The binder covered a broad surface of its target, a DUF4251 domain-containing protein from Sphingobacteriaceae: a helix bearing acidic and hydrophobic side chains, the neighbouring strands and loops, and part of the N-terminal segment. The starting design was an 83-residue minibinder with four helices. All structures and binding effects here were computed rather than measured, and may be mistaken.

Target: MKKLTSIWLLAMLCIIGKTTFAQSGNAETDAIIKQMRNQNSKGTIHFEAMGASITDNATVIKGPKGIYDLGSSFLTDHGDGAQVHLFLAKIQTGTQLLLQNKDASTIAMINGTVYQVTGTANLKVSGKNVSGTFTGVLYAVAKNKSKAATVPSGKISGNFNNLNLSL

Starting binder: MSFEEAKRRIRRFVRRFRGRREAYEELVEEALREGEESGSDEEEIFDRTDEFFFDLIRSPLDSRATFFIFDLYRFFFFLRNSR

Predicted complex (target, then binder):
């Protein structure tokens, strides 16, 4: 199957060391990156987990299969930085589960460790403006394992404000 | 934006990374090929390519590669929805 072949290519990335983003002389690409970062000029996310307290630019976008990705903005520092991606079934005022299914797995990276996150988000939506809070339980994903641990590592909580829903 | 233009732009984006550039380029080329082989028109080709990236994100792989793949996906999604 072509998807199985693609999984093997992605598995080869499992030994990737630190990846850094370098500036180039390509003005067109630089303009696109700048435009993507400007989408986030108002949107923020704050979260606390595993002894870390992080505030960052944030976005919400509609992805494939109607699943929304709400979280850390484009080109957030990789490696030792922290990121969160809340997968949500809908952008609607009210409480909903952070998705953990075959189509989406809500995740966070904190101090270089990836966690699957189970929990809920409470959204407040006014037009395209999205704000809210979330809480969850962190289950560590070991570097060479396919599944997260069954024993929780800790909890995560946070809030997000002034996200602009991009369609 | 046409799929051909989107391909050109994501290839340029990937070339800006240092380190494991070849592996990232191979991943992008596989995603683009999968989209073109799976879709019957340009809209469907975009849909299949987006789904390929999204499927990779949910794969149980090295956490650092996963977050890089998020940026690839977001870049491609932006290109698709730009006017």
């Amino acid at each position: 199957m072509k998807k199985l072949t693609s999984i093997w290519l992605l598995a080869m990335l499992c030994i990737i060391g630190k990846t850094t983003f370098a500036q180039s002389g390509n003005a067109e690409t630089d303009a696109i990156i700048k435009q993507m970062r400007n989408q986030n000029s108002k949107g923020t996310i704050h979260f606390e987990a595993m002894g870390a307290s992080i505030t960052d630019n944030a976005t919400v976008i509609k992805g494939p299969k109607g699943i929304y990705d709400l979280g850390s903005s484009f080109l957030t520092d990789h490696g030792d930085g922290a990121q969160v991606h809340l997968f949500l079934a809908k952008i609607q005022t009210g409480t909903q589960l952070l998705l953990q299914n075959k189509d989406a797995s809500t995740i966070a990276m904190i101090n270089g460790t990836v966690y699957q996150v189970t929990g809920t988000a409470n959204l407040k939506v006014s037009g395209k403006n999205v704000s809210g809070t979330f809480t969850g339980v962190l289950y560590a994903v070991a570097k060479n394992k396919s599944k997260a641990a069954t024993v929780p590592s800790g909890k995560i909580s946070g809030n997000f404000n002034n996200l602009n829903l991009s369609l | 934006m046409s799929f051909e233009e989107a391909k050109r732009r994501i290839r340029r984006f990937v070339r800006r990374f240092r380190g494991r550039r070849e592996a990232y380029e191979e991943l992008v080329e596989e995603a683009l090929r999968e989209g073109e082989e799976s879709g019957s028109d340009e809209e469907e080709i975009f849909d299949r390519t987006d789904e390929f990236f999204f499927d990779l994100i949910r794969s149980p792989l090295d956490s650092r590669a996963t977050f890089f793949i998020f940026d690839l996906y977001r870049f491609f999604f932006f290109l698709r929805n730009s006017r």

Each variant was made from the baseline, the best design up to that point, and compared with it.

## Variant 1: F70Y

F70Y gave a poorer predicted binder. On helix 4, F70 had rested against the target's strand residues H85 and I107. Burying an added hydroxyl there may be costly, but the variant could not be placed reliably, so the tyrosine's contacts were unknown.

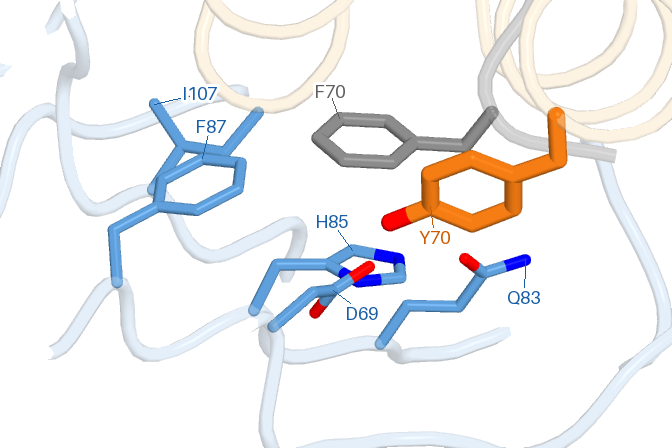
F70Y overlaid on the earlier pose near target H85, F87 and I107, with the old side chain gray, the new one orange and target residues blue. Only one of the repeated predictions is pictured each time, with dashes for its possible hydrogen bonds; the text counts only contacts that most of the models share.

## Variant 2: R16M/S59L

Computed binding went down with R16M/S59L. From helix 1, R16 had formed a salt bridge to target D30 and hydrogen bonds to Q23 and S24, whereas the binder's loop residue S59 only grazed target L10. Methionine cannot replace that charge, a plausible cost, although no dependable complex emerged and neither substitution was tested alone.

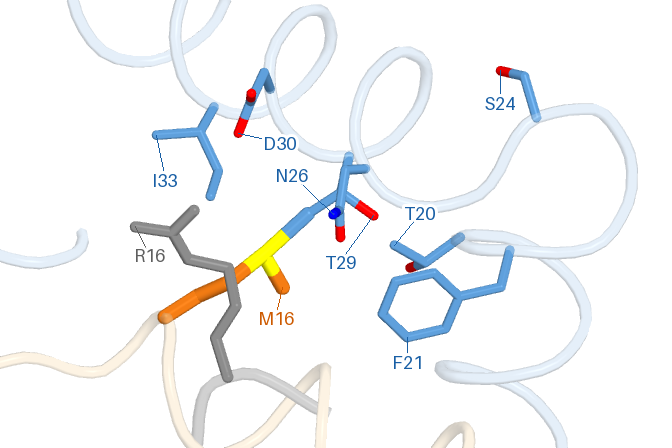
R16M beside target F21, S24, T29, D30 and I33.

## Variant 3: D71W/F77H

D71W/F77H was expected to enhance affinity and became the baseline. On helix 4, D71 had touched target F74 and L75, hydrogen-bonding to the latter's backbone. Tryptophan instead lay against target F21 and L75, nonpolar neighbours that may suit its large ring. H77 kept the phenylalanine's contact with target I61, and its share of the gain was unknown.

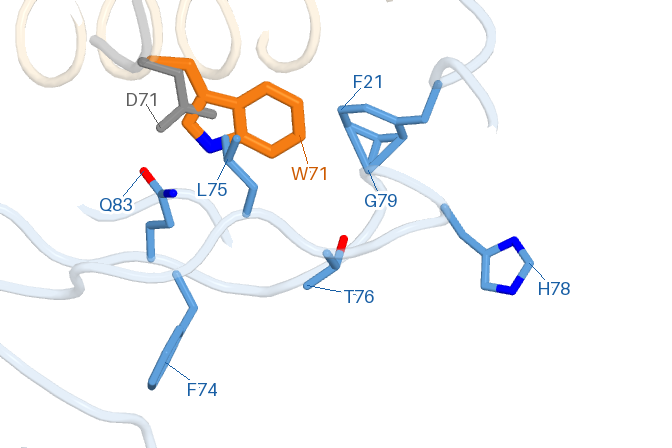
D71W near target F21, F74 and L75.

## Variant 4: S63A

S63A made a far better predicted binder and was carried forward. The serine, early in helix 4, had touched target G112 and T113 and hydrogen-bonded to the G112 backbone. Alanine gave up that bond, kept both neighbours and added target M109. A small nonpolar group apparently suited this site better than a hydroxyl, which is costly to remove from water.

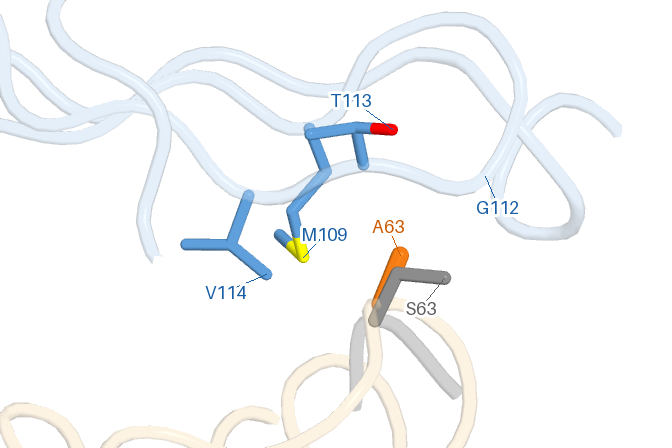
S63A with target M109, G112, T113 and V114.

## Variant 5: E5R/L32F/F70N

With E5R/L32F/F70N, computed binding dropped sharply. F70 had covered target H85, F87, I107 and M109. Asparagine kept H85 and reached target Q83 and the S72 backbone, but abandoned the hydrophobic partners, a likely cost. Neither R5 nor either residue at binder position 32 held a lasting contact, though that does not clear those substitutions.

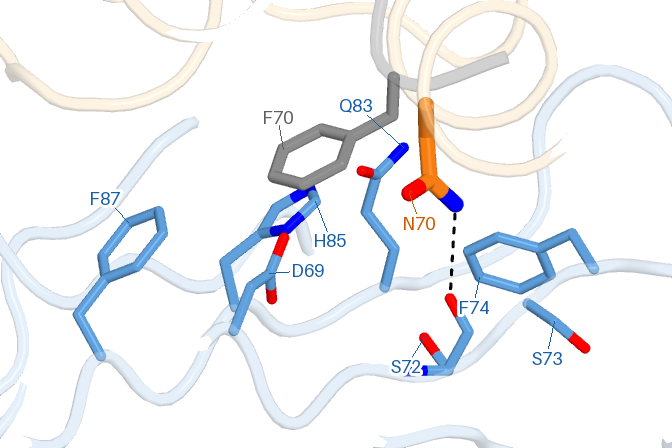
F70N among target S72, Q83, H85 and F87.

## Variant 6: R9L/R12D

The helix 1 pair R9L/R12D was expected to reduce affinity. Leucine preserved R9's contact with target I32 but replaced its salt bridge to target E28 with simple packing. Binder position 12 only brushed the target before and after. Removing two positive charges and adding a negative one near an acidic helix may have been the penalty.

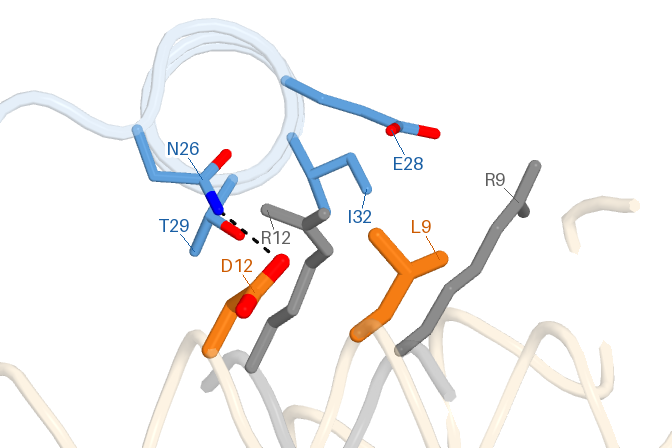
R9L and R12D facing target N26, E28, T29 and I32.

## Variant 7: E5R

E5R alone produced a far poorer predicted binder. E5, on helix 1, had sat near the like-charged target E28, so reversing its charge might seem helpful. Yet R5 found no stable partner, and binder R8 lost its salt bridge to E28, as it also had in variant 5. The new arginine may have disturbed its neighbour's pairing.

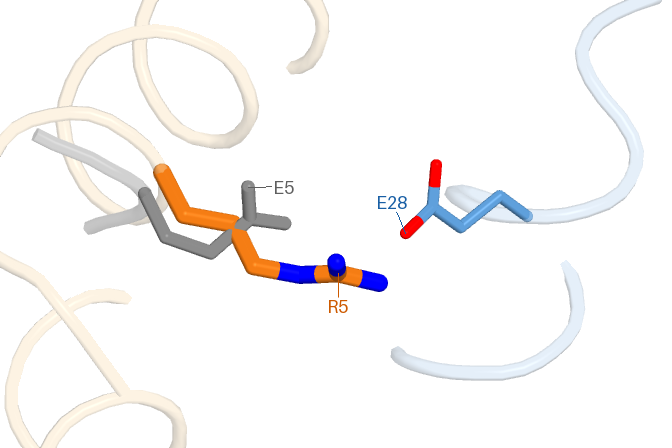
E5R and target E28.

## Variant 8: R8L/R18E/F78L

R8L/R18E/F78L was expected to reduce affinity greatly. R8 had paired with target E28, the loop residue R18 had made a backbone hydrogen bond with target T20, and F78 on helix 4 had leaned on target I32, Q35, M36 and Q39. Lost charge and aromatic bulk could both have mattered, but the variant's placement was too uncertain to tell.

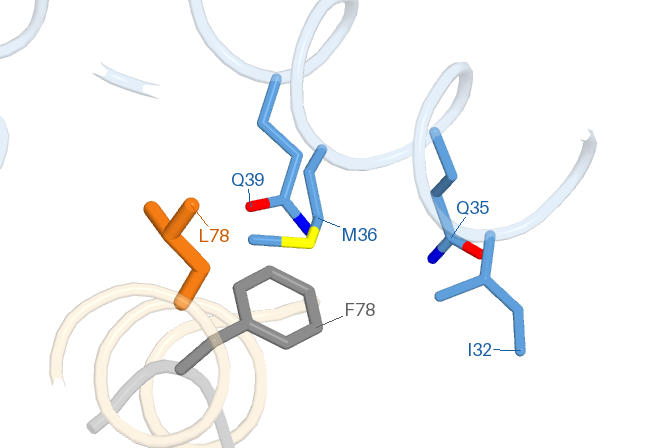
F78L beside target I32, Q35, M36 and Q39.

## Variant 9: W71D

Computed binding fell with the reversion W71D. Tryptophan had contacted target F21, F74 and L75. In a shifted pose, aspartate kept F74 and hydrogen-bonded to target H78, while binder F13 and R16 also let go of target F21. In this baseline, the large ring seemed to hold a hydrophobic cluster together.

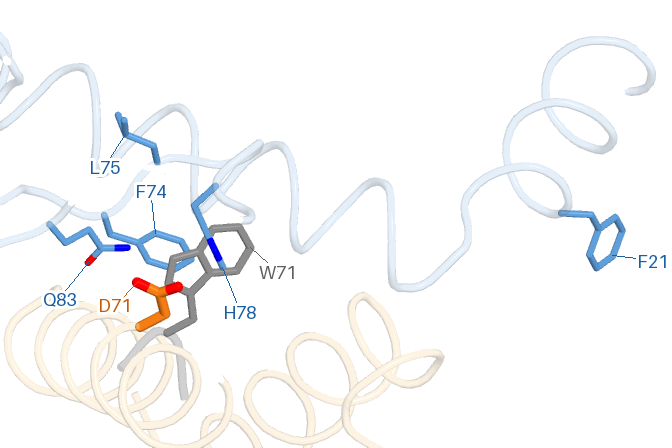
W71D with target F21, F74, L75 and H78.

## Variant 10: R8W/E34I/L61I

R8W/E34I/L61I was a much poorer predicted binder. It removed the charges behind two salt bridges, from R8 to target E28 and from E34 on helix 2 to target K2. It also reshaped loop residue L61, which had touched target L10 and C14. Without a trustworthy model of the complex, the losses could not be apportioned.

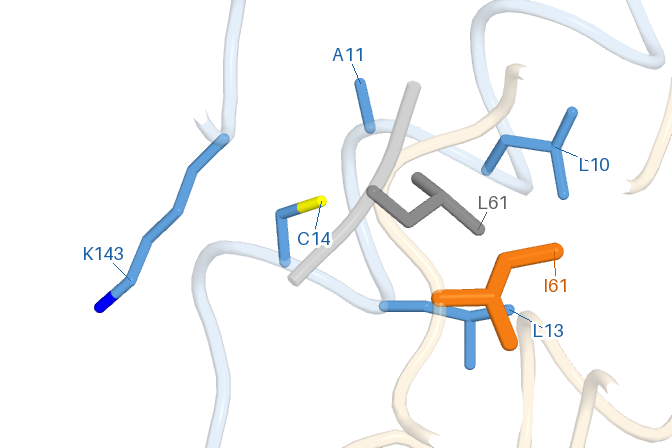
L61I overlaid on the earlier pose near target L10, A11, L13 and C14.

## Variant 11: R9L/R58N/T66L

Computed binding went up with R9L/R58N/T66L, which became the baseline. On helix 3, R58 had been close to the positive target K65, and asparagine removed that like-charge pairing while hydrogen-bonding to the target S105 backbone. On helix 4, L66 added target V114 to the threonine's contact with M109, extending the nonpolar packing. L9 again traded a salt bridge for packing against target E28. The pose also moved, and no single substitution could be credited.

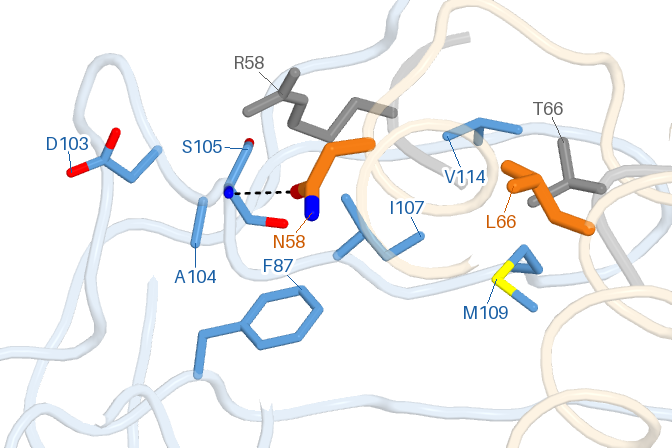
R58N and T66L near target S105, M109 and V114.

## Variant 12: R8Y/F78L

A large reduction in affinity was expected from R8Y/F78L. Tyrosine scarcely reached target E28, the arginine's salt-bridge partner. As the binder shifted, L78 kept target M36 and gained F74, but lost I32, Q35 and Q39. Both substitutions probably loosened the hold on the target helix.

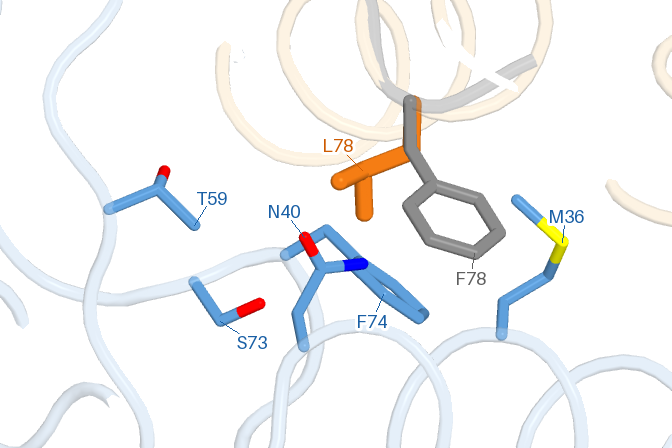
F78L near target M36 and F74, with the old binder overlaid on the new pose.

## Variant 13: E5D/F67L/F78Y

E5D/F67L/F78Y yielded a poorer predicted binder. On helix 4, the smaller L67 retained target Q83 and M109 but lost G81 and A82. Y78 stayed on the target helix without reaching Q39, and D5 had no persistent partner. These small losses may have added up.

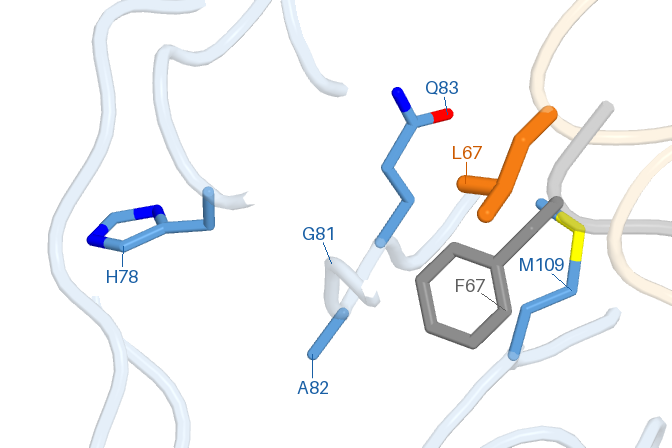
F67L beside target G81, A82, Q83 and M109.

## Variant 14: F67T/F68Q/W71D

F67T/F68Q/W71D was a better predicted binder, and all three helix 4 substitutions were kept. T67 retained only target Q83. D71 hydrogen-bonded to that same glutamine, replacing tryptophan's contacts with target I33, F74 and L75. Binder position 68 had no regular contact in either form. Since W71D alone had lowered computed binding earlier, its effect may depend on the pose and its neighbours, or the other substitutions outweighed it. The contacts did not fully explain the gain.

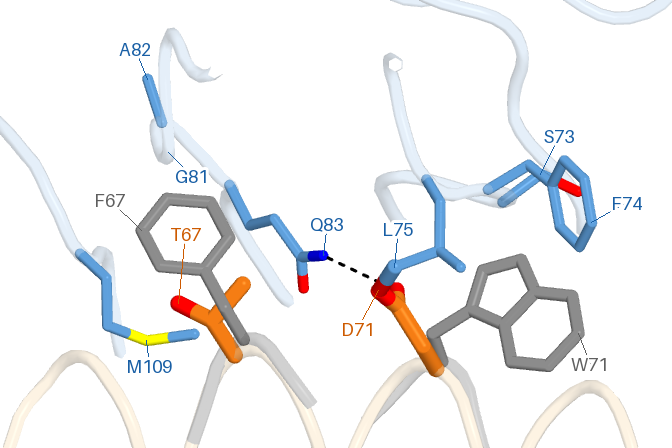
F67T and W71D with target F74, L75, Q83 and M109.

## Variant 15: R20K/G35A/N58Q

R20K/G35A/N58Q left computed binding essentially unchanged, so the baseline stood. Binder positions 20, in a loop, and 35, on helix 2, engaged the target neither before nor after. Glutamine preserved the hydrogen bond to the target S105 backbone and added contact with A104, suggesting that either amide served.

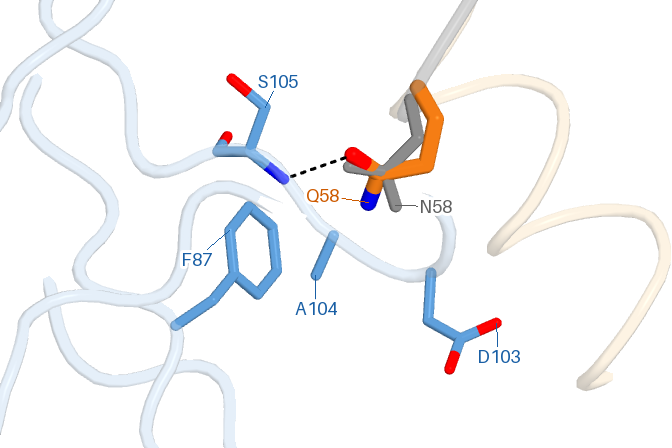
N58Q near target D103, A104 and S105.

## Variant 16: F75H

Computed binding went down steeply with F75H. From helix 4, phenylalanine had nestled against T29, I32, I33 and M36 of the target helix. Histidine touched only target M36 and F74. Its smaller, more polar ring was probably a poor match for this largely hydrophobic patch.

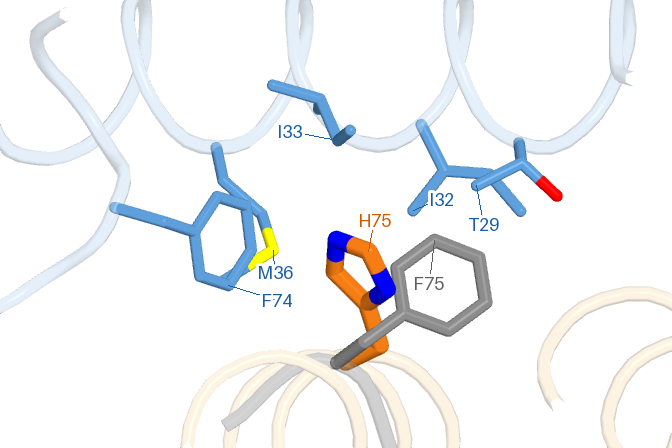
F75H among target T29, I32, I33, M36 and F74.

## Variant 17: R8K/R16E/A63R

R8K/R16E/A63R was expected to reduce affinity. Despite its charge, K8 did not maintain the salt bridge to target E28. E16 lost the arginine's contacts with target T29, D30 and I33, perhaps repelled by D30. R63 hydrogen-bonded to the target G112 backbone and reached T113 and V114, but gave up M109. Any of the three could have contributed.

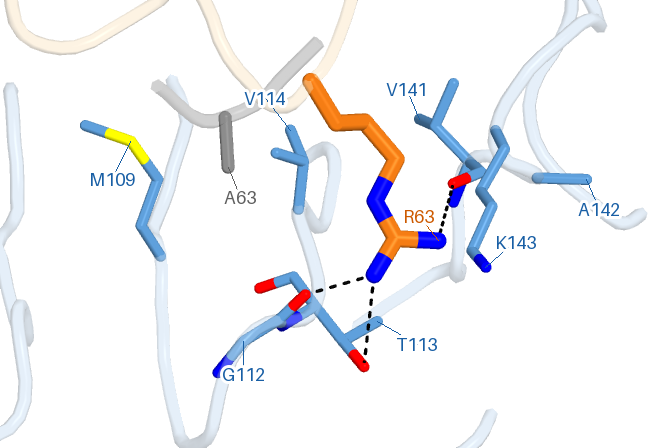
A63R beside target M109, G112, T113 and V114.

## The resulting design

The best design was variant 14, a far better predicted binder than the start, with a confidently modelled interface. It carried R9L/R58N/S63A/T66L/F67T/F68Q/F77H, position 71 having returned to aspartate.

Final binder: MSFEEAKRLIRRFVRRFRGRREAYEELVEEALREGEESGSDEEEIFDRTDEFFFDLINSPLDARALTQIFDLYRFFHFLRNSR

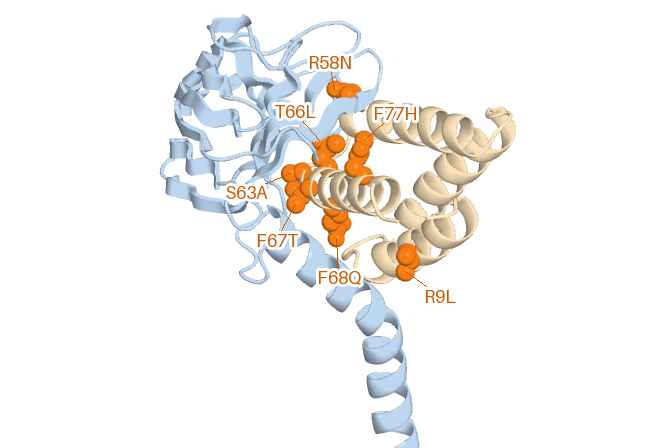
The whole final complex, with the target pale blue, the binder pale orange and side chains that differ from the start as orange spheres.

## What the predictions favored

Along the target helix, the predictions favored binder arginines at 8 and 16, opposite target E28 and D30, and phenylalanines at 75 and 78, against target I32 and M36. Of these, only F75 was tested alone.

Over the strands, they favored phenylalanine at binder position 70 and a small nonpolar alanine at 63, both touching target M109. Leucine at 66 and a neutral amide at 58 had support only in combinations, and the preference at 71 appeared to depend on context. Binder R74, paired with target D69, was never varied.

The substitutions to avoid, by these predictions, were polar groups at binder positions 70 and 75, arginine at 5, and combinations that replaced R8 or F78 or put new acidic side chains opposite the acidic target helix.